# An antibody Fv against a bacterial blue copper protein

The starting design is an antibody Fv whose heavy chain (HC) and light chain (LC) sit against several loops and a short helix of a bacterial blue (type 1) copper domain protein.

Target: MGKLRMLAAAGALVLAACSSTPAPQEVRVEATEFAFGPATIEVTAGLPVTLTLANVGSVEHDLTVQEIPLAERSAAEGPMEGHTMSPEAEQAQLHVAAPAGQPAELTFTPTQPGTYEFACSVPGHKEAGMIGTLVVRP

Starting design: VH: EVQLVESGGGLVQPGGSLRLSCAASEFTISDYIMSWVRQAPGKGLEWVSVIFINGNTFYADSVKGRFTISRDSSKNTLYLQMNSLRAEDTAVYYCARGNKHATFDYWGQGTLVTVSS VL: DIQMTQPPSPLFASVGDRVTITCRASQSIESALAWYQQKPGKAPKLLIYKASDLESGVPSRFSGSGSETEFTLTISSLQPDDFATYYCQQAYTPPFTFGQGTKVEIK

The two are predicted to dock like this:
Amino acid sequence: MGKLRMLAAAGALVLAACSSTPAPQEVRVEATEFAFGPATIEVTAGLPVTLTLANVGSVEHDLTVQEIPLAERSAAEGPMEGHTMSPEAEQAQLHVAAPAGQPAELTFTPTQPGTYEFACSVPGHKEAGMIGTLVVRP
Amino acid sequence: EVQLVESGGGLVQPGGSLRLSCAASEFTISDYIMSWVRQAPGKGLEWVSVIFINGNTFYADSVKGRFTISRDSSKNTLYLQMNSLRAEDTAVYYCARGNKHATFDYWGQGTLVTVSS
Amino acid sequence: DIQMTQPPSPLFASVGDRVTITCRASQSIESALAWYQQKPGKAPKLLIYKASDLESGVPSRFSGSGSETEFTLTISSLQPDDFATYYCQQAYTPPFTFGQGTKVEIK
């Protein structure tokens, strides 16, 4: 009677699943004209990440990671001004662009521990030093 | 007060070499984007080269392969090595400090380079 | 390379005039644009950065506007000290190219 209802209680499993949802890891990366700060960010594999790209520069900057194993992702970008996506940004598995002076957010769940390079795709900016490392810990 | 003092300019024959120096005071040169900008007599400004904080360098096409920008943090000095000089390299050469927006907020007084037979 | 184009020199003006100097980029540079003033025998002086931000110590009669490819430096009421050559420079990506300059001369 109660055991059968508990076993058939999809609502209880849904409630347990909702209560077991891990809190997102919150990271903030600031973009200046030719740099990210911090240049190294660390997250834990298997846990959701909310990355905020805070652009304090005079031009739009983005943060791209070409290849990274992900469980799921969604991107939210700040207001855009005449945005043109580079070919590198179009092929990236992680991409978030922030208009000058405005933040943007990216939500993702990395699945494989390792180190992953992130860079700005604006021509010349990676070479000028707009590059960093995303460290995914086990 | 921030100061930039260029030296090493002079008269040189075509095909010759010259090394310009820019001594910086009141700031650490390796903490800033640093550039050389030149101005031929009676002409406008021409950007020549930059060294970024990470040490990476960029050059104008007109000087690429002939000029080398470098810095020595122990002497707080920026350099421009100029090889295979041509008459069109005749100019006043300015050392310029770039702020975080790659705009040049401090300039030296310049040093004149004359390439003539 | 991003080419920066300014109108032909000279631009003739009188003390008290409102002076506008234009600058065009060959591709979008968003707001990564600086303006410099240069007087004969002197190094350039930064006036405006980020297209519209006034450098410390620059008189408020100077202002900048524009974005993307079209930019304007405005002197609201020309003073005797303002007869000089004005350059724009893009700061979007190296090479950090300059315009050819616009000389403001007395009418």

Numbering is sequential along each chain, and residues without an HC or LC label belong to the target. Structures and changes in binding all come from computer prediction, with no laboratory measurement.

Phe34 is surrounded by HC Ile33, HC Phe52, HC Ala102 and LC Phe96. On one side, HC CDR2 meets the helix at Glu127 and Ala128. On the other, the light chain lies along Ser58, Val59 and Glu60 and reaches Val122 to His125. Each candidate is made from, and compared with, the best design so far, called the parent.

## The edges at Val59 and Glu127

The first candidate, LC E30Q + LC A91S, comes out ahead in the prediction. LC Gln30 no longer packs against Glu60, but keeps the hydrogen bond to its backbone and the contact with Val59. Removing a negative charge beside Glu60 plausibly eases repulsion, though the edits are not separated. LC Ser91 only grazes Phe34, as the alanine did. Both edits are carried forward.

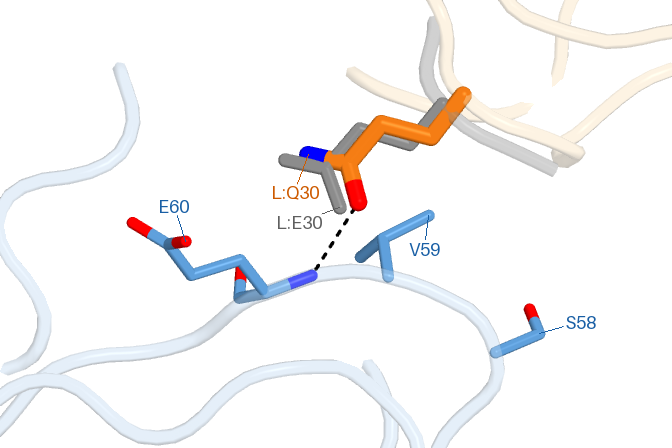
LC E30Q beside Ser58, Val59 and Glu60, with the old side chain gray, the new one orange and target residues blue. Dashes in these pictures mark polar contacts in a single prediction; the text counts only contacts that most of the models share.

HC N56V + LC Y92M is a poorer predicted binder. Valine cannot make the side-chain hydrogen bond that HC Asn56 offers the Glu127 backbone, and it rests on Ala128 instead. LC Met92 retains the Val59 contact and the backbone hydrogen bond to His125, but loses Val122. Either loss could matter, despite new contacts from HC Phe58 to Ala128 and from HC Lys100 to Thr32 and Glu33.

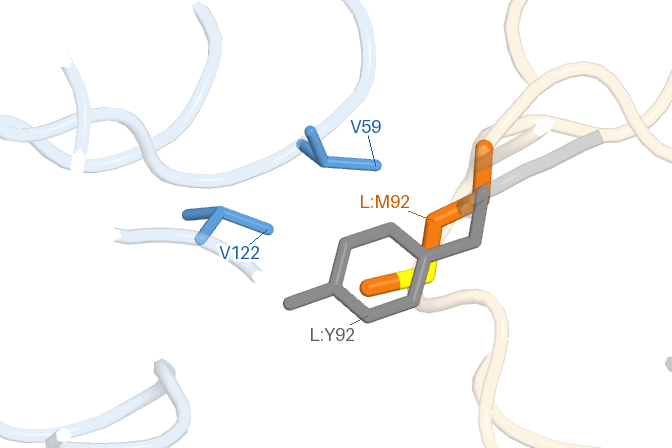
LC Y92M with Val59 and Val122.

## The heavy-chain loops and LC CDR1

With HC F52K + HC K100N, predicted affinity is far lower. In the parent, HC Phe52 covers Phe34 and Ala128, while HC Lys100 only brushes Glu33 and Phe34. A charge in that nonpolar spot is a likely problem, but the model cannot place this candidate reliably, so its contacts are unknown.

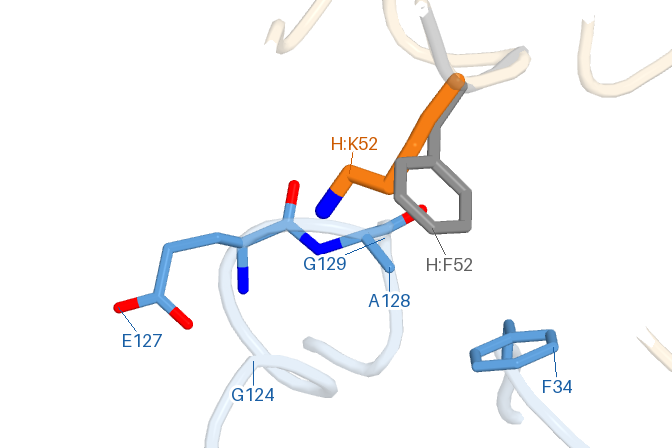
HC F52K, laid onto the parent's pose, near Phe34, Gly124, Glu127, Ala128 and Gly129.

HC K100I + LC A32G falls behind in the prediction. Old and new residues alike make only glancing contact, with Glu33 and Phe34 for the HC edit and around Val59 for the LC edit. Losing a positive charge near an acidic surface, or loosening a loop with glycine, might contribute, but the contacts do not show it.

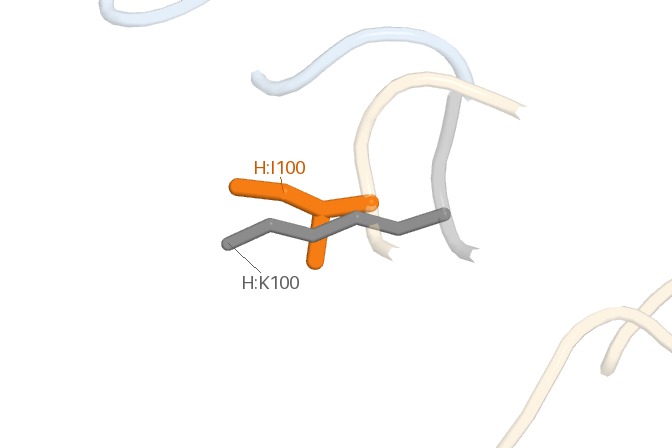
HC K100I, with no target residue close enough to draw.

The single edit HC I53K also lowers predicted affinity. Neither side chain touches the target consistently, so the contacts offer no explanation.

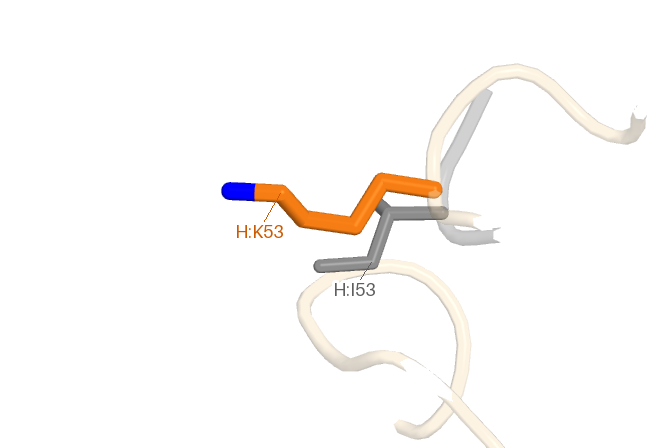
HC I53K, with no target residue within drawing range.

HC N56V + LC S31L makes a poorer predicted binder. LC Leu31 packs on Ser58 and forms a backbone hydrogen bond with it, where the serine hardly made contact. HC Val56 again trades the Glu127 hydrogen bond for packing on Ala128. Both candidates with this valine trail the parent, which suggests that the bond is useful.

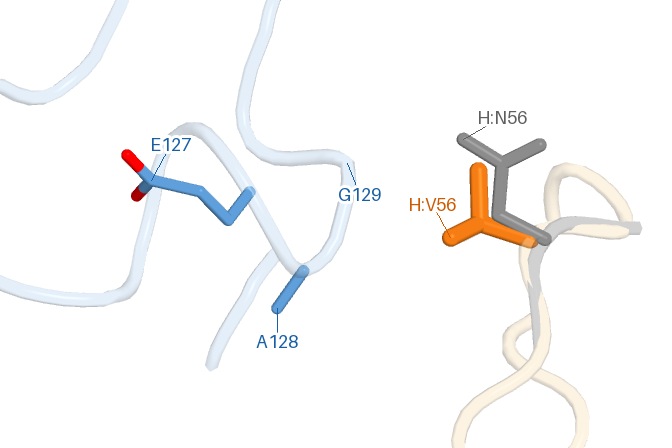
HC N56V with Glu127, Ala128 and Gly129, the parent laid onto the new pose.

## Packing around Val59 and Phe34

LC A32V + LC Y92V comes out far behind in the prediction. LC Val32 now presses on Ser58 and Val59. LC Val92 keeps the His125 hydrogen bond, which needs only its backbone, but reaches neither Val59 nor Val122. The short, branched side chain may leave a gap, or the added bulk at LC 32 may crowd the target loop.

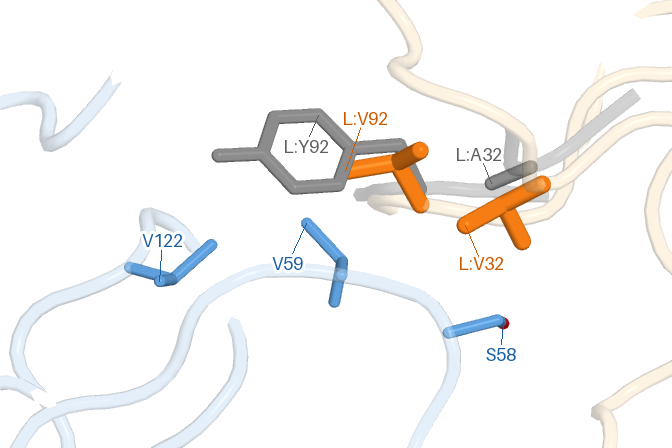
LC Y92V and LC A32V with Ser58, Val59 and Val122.

Predicted affinity is lower for HC I33A. Alanine lacks the isoleucine's contact with Phe34. Elsewhere, LC Gln30 shifts its packing from Val59 to Glu60, and HC His101 gains Ser58. The cost could come from the lost contact or from this wider rearrangement.

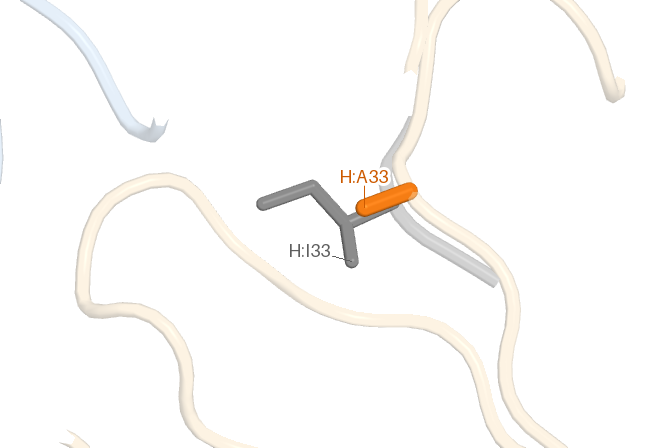
HC I33A, the parent laid onto the new pose, with no target residue near enough to draw.

HC I33V + LC P94R is about level with the parent in the prediction. HC Val33 also loses Phe34, while LC Arg94 replaces the proline's packing on Gly124 with a hydrogen bond to its backbone. HC CDR3 gains contacts with Thr32, Glu33 and Gly57, but LC Tyr92 lets go of Val122 and His125, and HC Phe58 of Glu127. Gains and losses may cancel, and the parent stays.

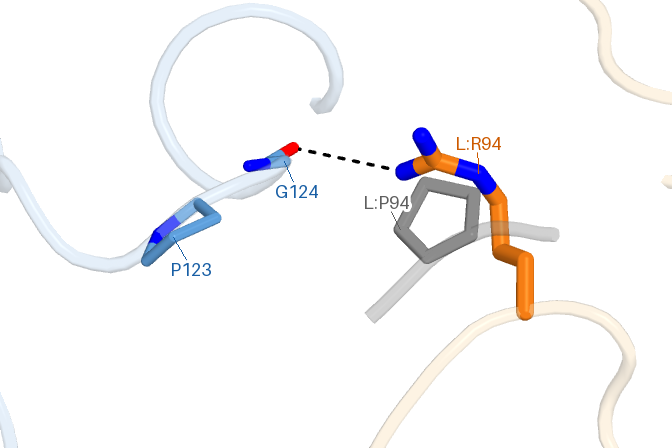
LC P94R with Pro123 and Gly124.

LC F96L is a better predicted binder. Leucine still packs on Phe34, and its smaller size may let the chains settle differently around that ring. HC Ile33 loses Phe34, while HC Phe58 gains Ala128 and HC Lys100 gains packing on Thr32 and a backbone hydrogen bond with Glu33. These gains also appear in both HC N56V candidates, so they guarantee nothing alone. This candidate becomes the parent.

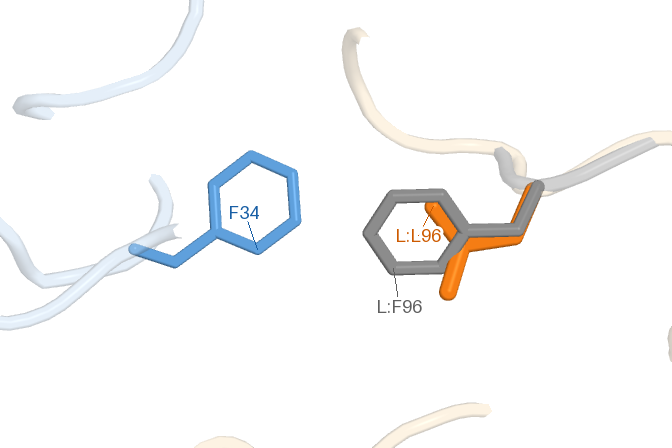
LC F96L against Phe34, the previous parent laid onto the new pose.

## LC CDR3 and the flanking loops

LC S31P + LC P94R has far lower predicted affinity. In the new parent, LC Pro94 packs on Phe34 and LC Ser31 skims Ser58. No dependable pose emerges for the candidate. The arginine tolerated earlier may suit this arrangement less well, or the new proline may distort LC CDR1.

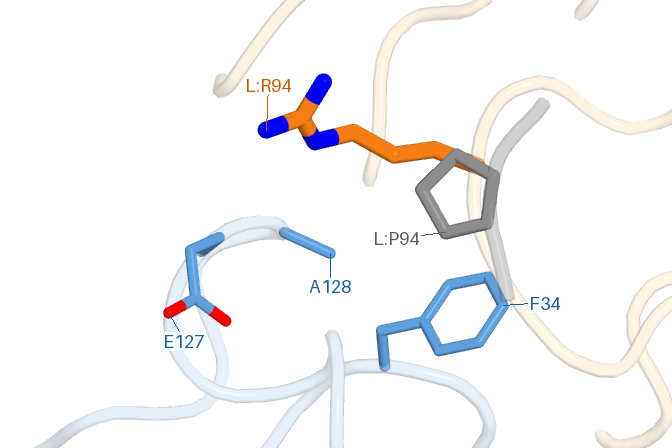
LC P94R with Phe34, Glu127 and Ala128.

HC F52A + HC F58Y leaves predicted affinity about unchanged and is not carried forward. HC Ala52 gives up packing on Phe34 and Ala128, and HC Tyr58 holds only Glu127. HC Asn56 loses its Glu127 hydrogen bond but packs on Gly129, whose backbone now bonds to HC Asn54. These new contacts may compensate, so neither the ring at HC 52 nor the Glu127 bond appears indispensable.

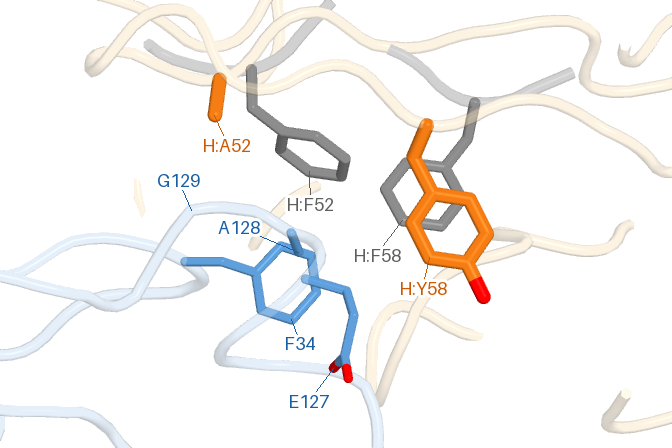
HC F58Y and HC F52A with Phe34, Glu127, Ala128 and Gly129.

The prediction puts LC Q30F + LC P94Q far behind. LC Phe30 packs on Val59 and Glu60 but loses the hydrogen bond to the Glu60 backbone, and LC Gln94 does not maintain the Phe34 contact. HC His101 also loses Gly57 and Ser58, although LC Ser31 gains a backbone bond to Ser58. Either edit could be responsible.

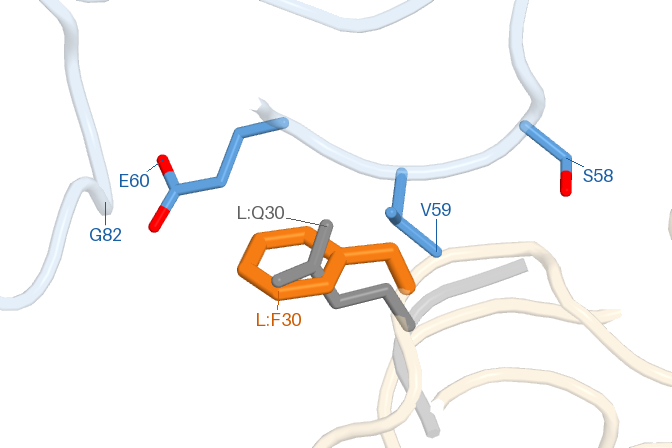
LC Q30F with Ser58, Val59, Glu60 and Gly82.

LC P94Y alone gives a far poorer predicted binder. The parent's proline sits against Phe34, and the tyrosine version yields no trustworthy pose. Proline is compact and restrains the backbone, so in this parent it probably supplies both a close fit and the loop's shape.

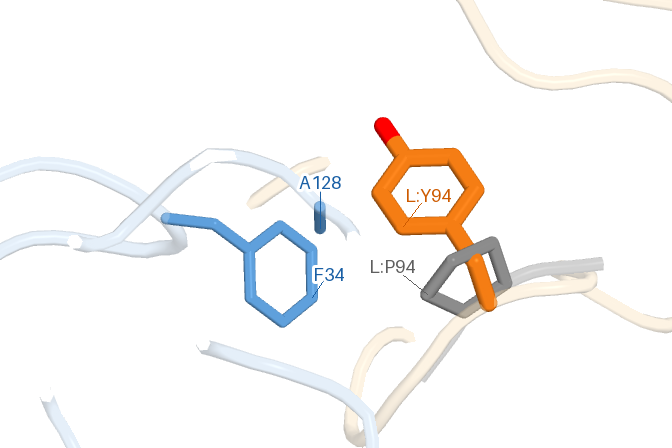
LC P94Y with Phe34 and Ala128.

With LC Y92M + LC L96I, predicted affinity is higher, and both edits are kept. LC Met92 again holds Val59 and the His125 backbone bond while giving up Val122, and LC Ile96 has no lasting target contact where leucine touched Phe34. These losses do not explain the gain. They do suggest that the methionine's earlier setback came from HC N56V or from the different parent.

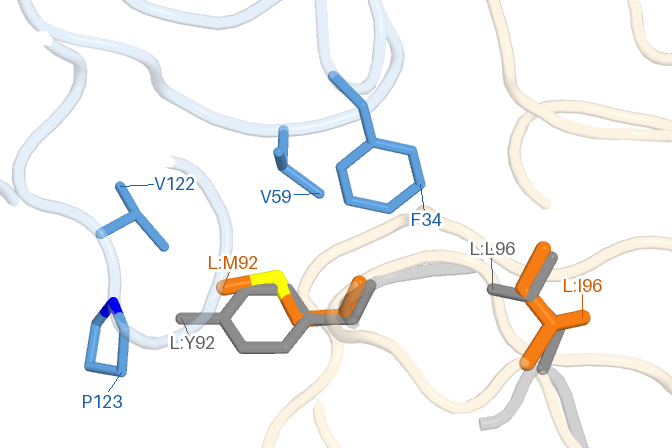
LC Y92M and LC L96I with Phe34, Val59, Val122 and Pro123.

## What this target wants

That last candidate is the best overall, a far better predicted binder than the start, with a confidently modelled interface. It carries LC E30Q + LC A91S + LC Y92M + LC F96I and an unchanged heavy chain.

Final design: VH: EVQLVESGGGLVQPGGSLRLSCAASEFTISDYIMSWVRQAPGKGLEWVSVIFINGNTFYADSVKGRFTISRDSSKNTLYLQMNSLRAEDTAVYYCARGNKHATFDYWGQGTLVTVSS VL: DIQMTQPPSPLFASVGDRVTITCRASQSIQSALAWYQQKPGKAPKLLIYKASDLESGVPSRFSGSGSETEFTLTISSLQPDDFATYYCQQSMTPPITFGQGTKVEIK

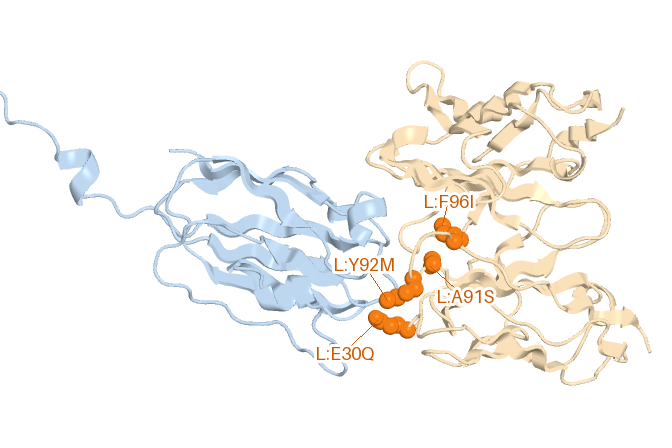
The final complex, with the target pale blue, the binder pale orange and side chains that differ from the start as orange spheres.

Around Phe34, the predictions favor nonpolar packing without excess bulk: HC Phe52, HC Ala102 and especially LC Pro94, with a medium aliphatic side chain at LC 96. Beside Val59, they favor a neutral hydrogen-bonding residue at LC 30 and a long hydrophobic one at LC 92, whose backbone bonds to His125.

At the edges, the favored design keeps HC Asn56 bonded to the Glu127 backbone and HC Phe58 on the helix. HC His101 bonds to Ser58, while HC Lys100 packs on Thr32, bonds to the Glu33 backbone and forms a salt bridge with the target's Glu30.

The predictions argue against tyrosine at LC 94, alanine at HC 33 and lysine at HC 53. On the weaker evidence of paired edits, they also disfavor lysine at HC 52, valine at HC 56 or LC 92, phenylalanine at LC 30, and replacing HC Lys100 or LC Ala32.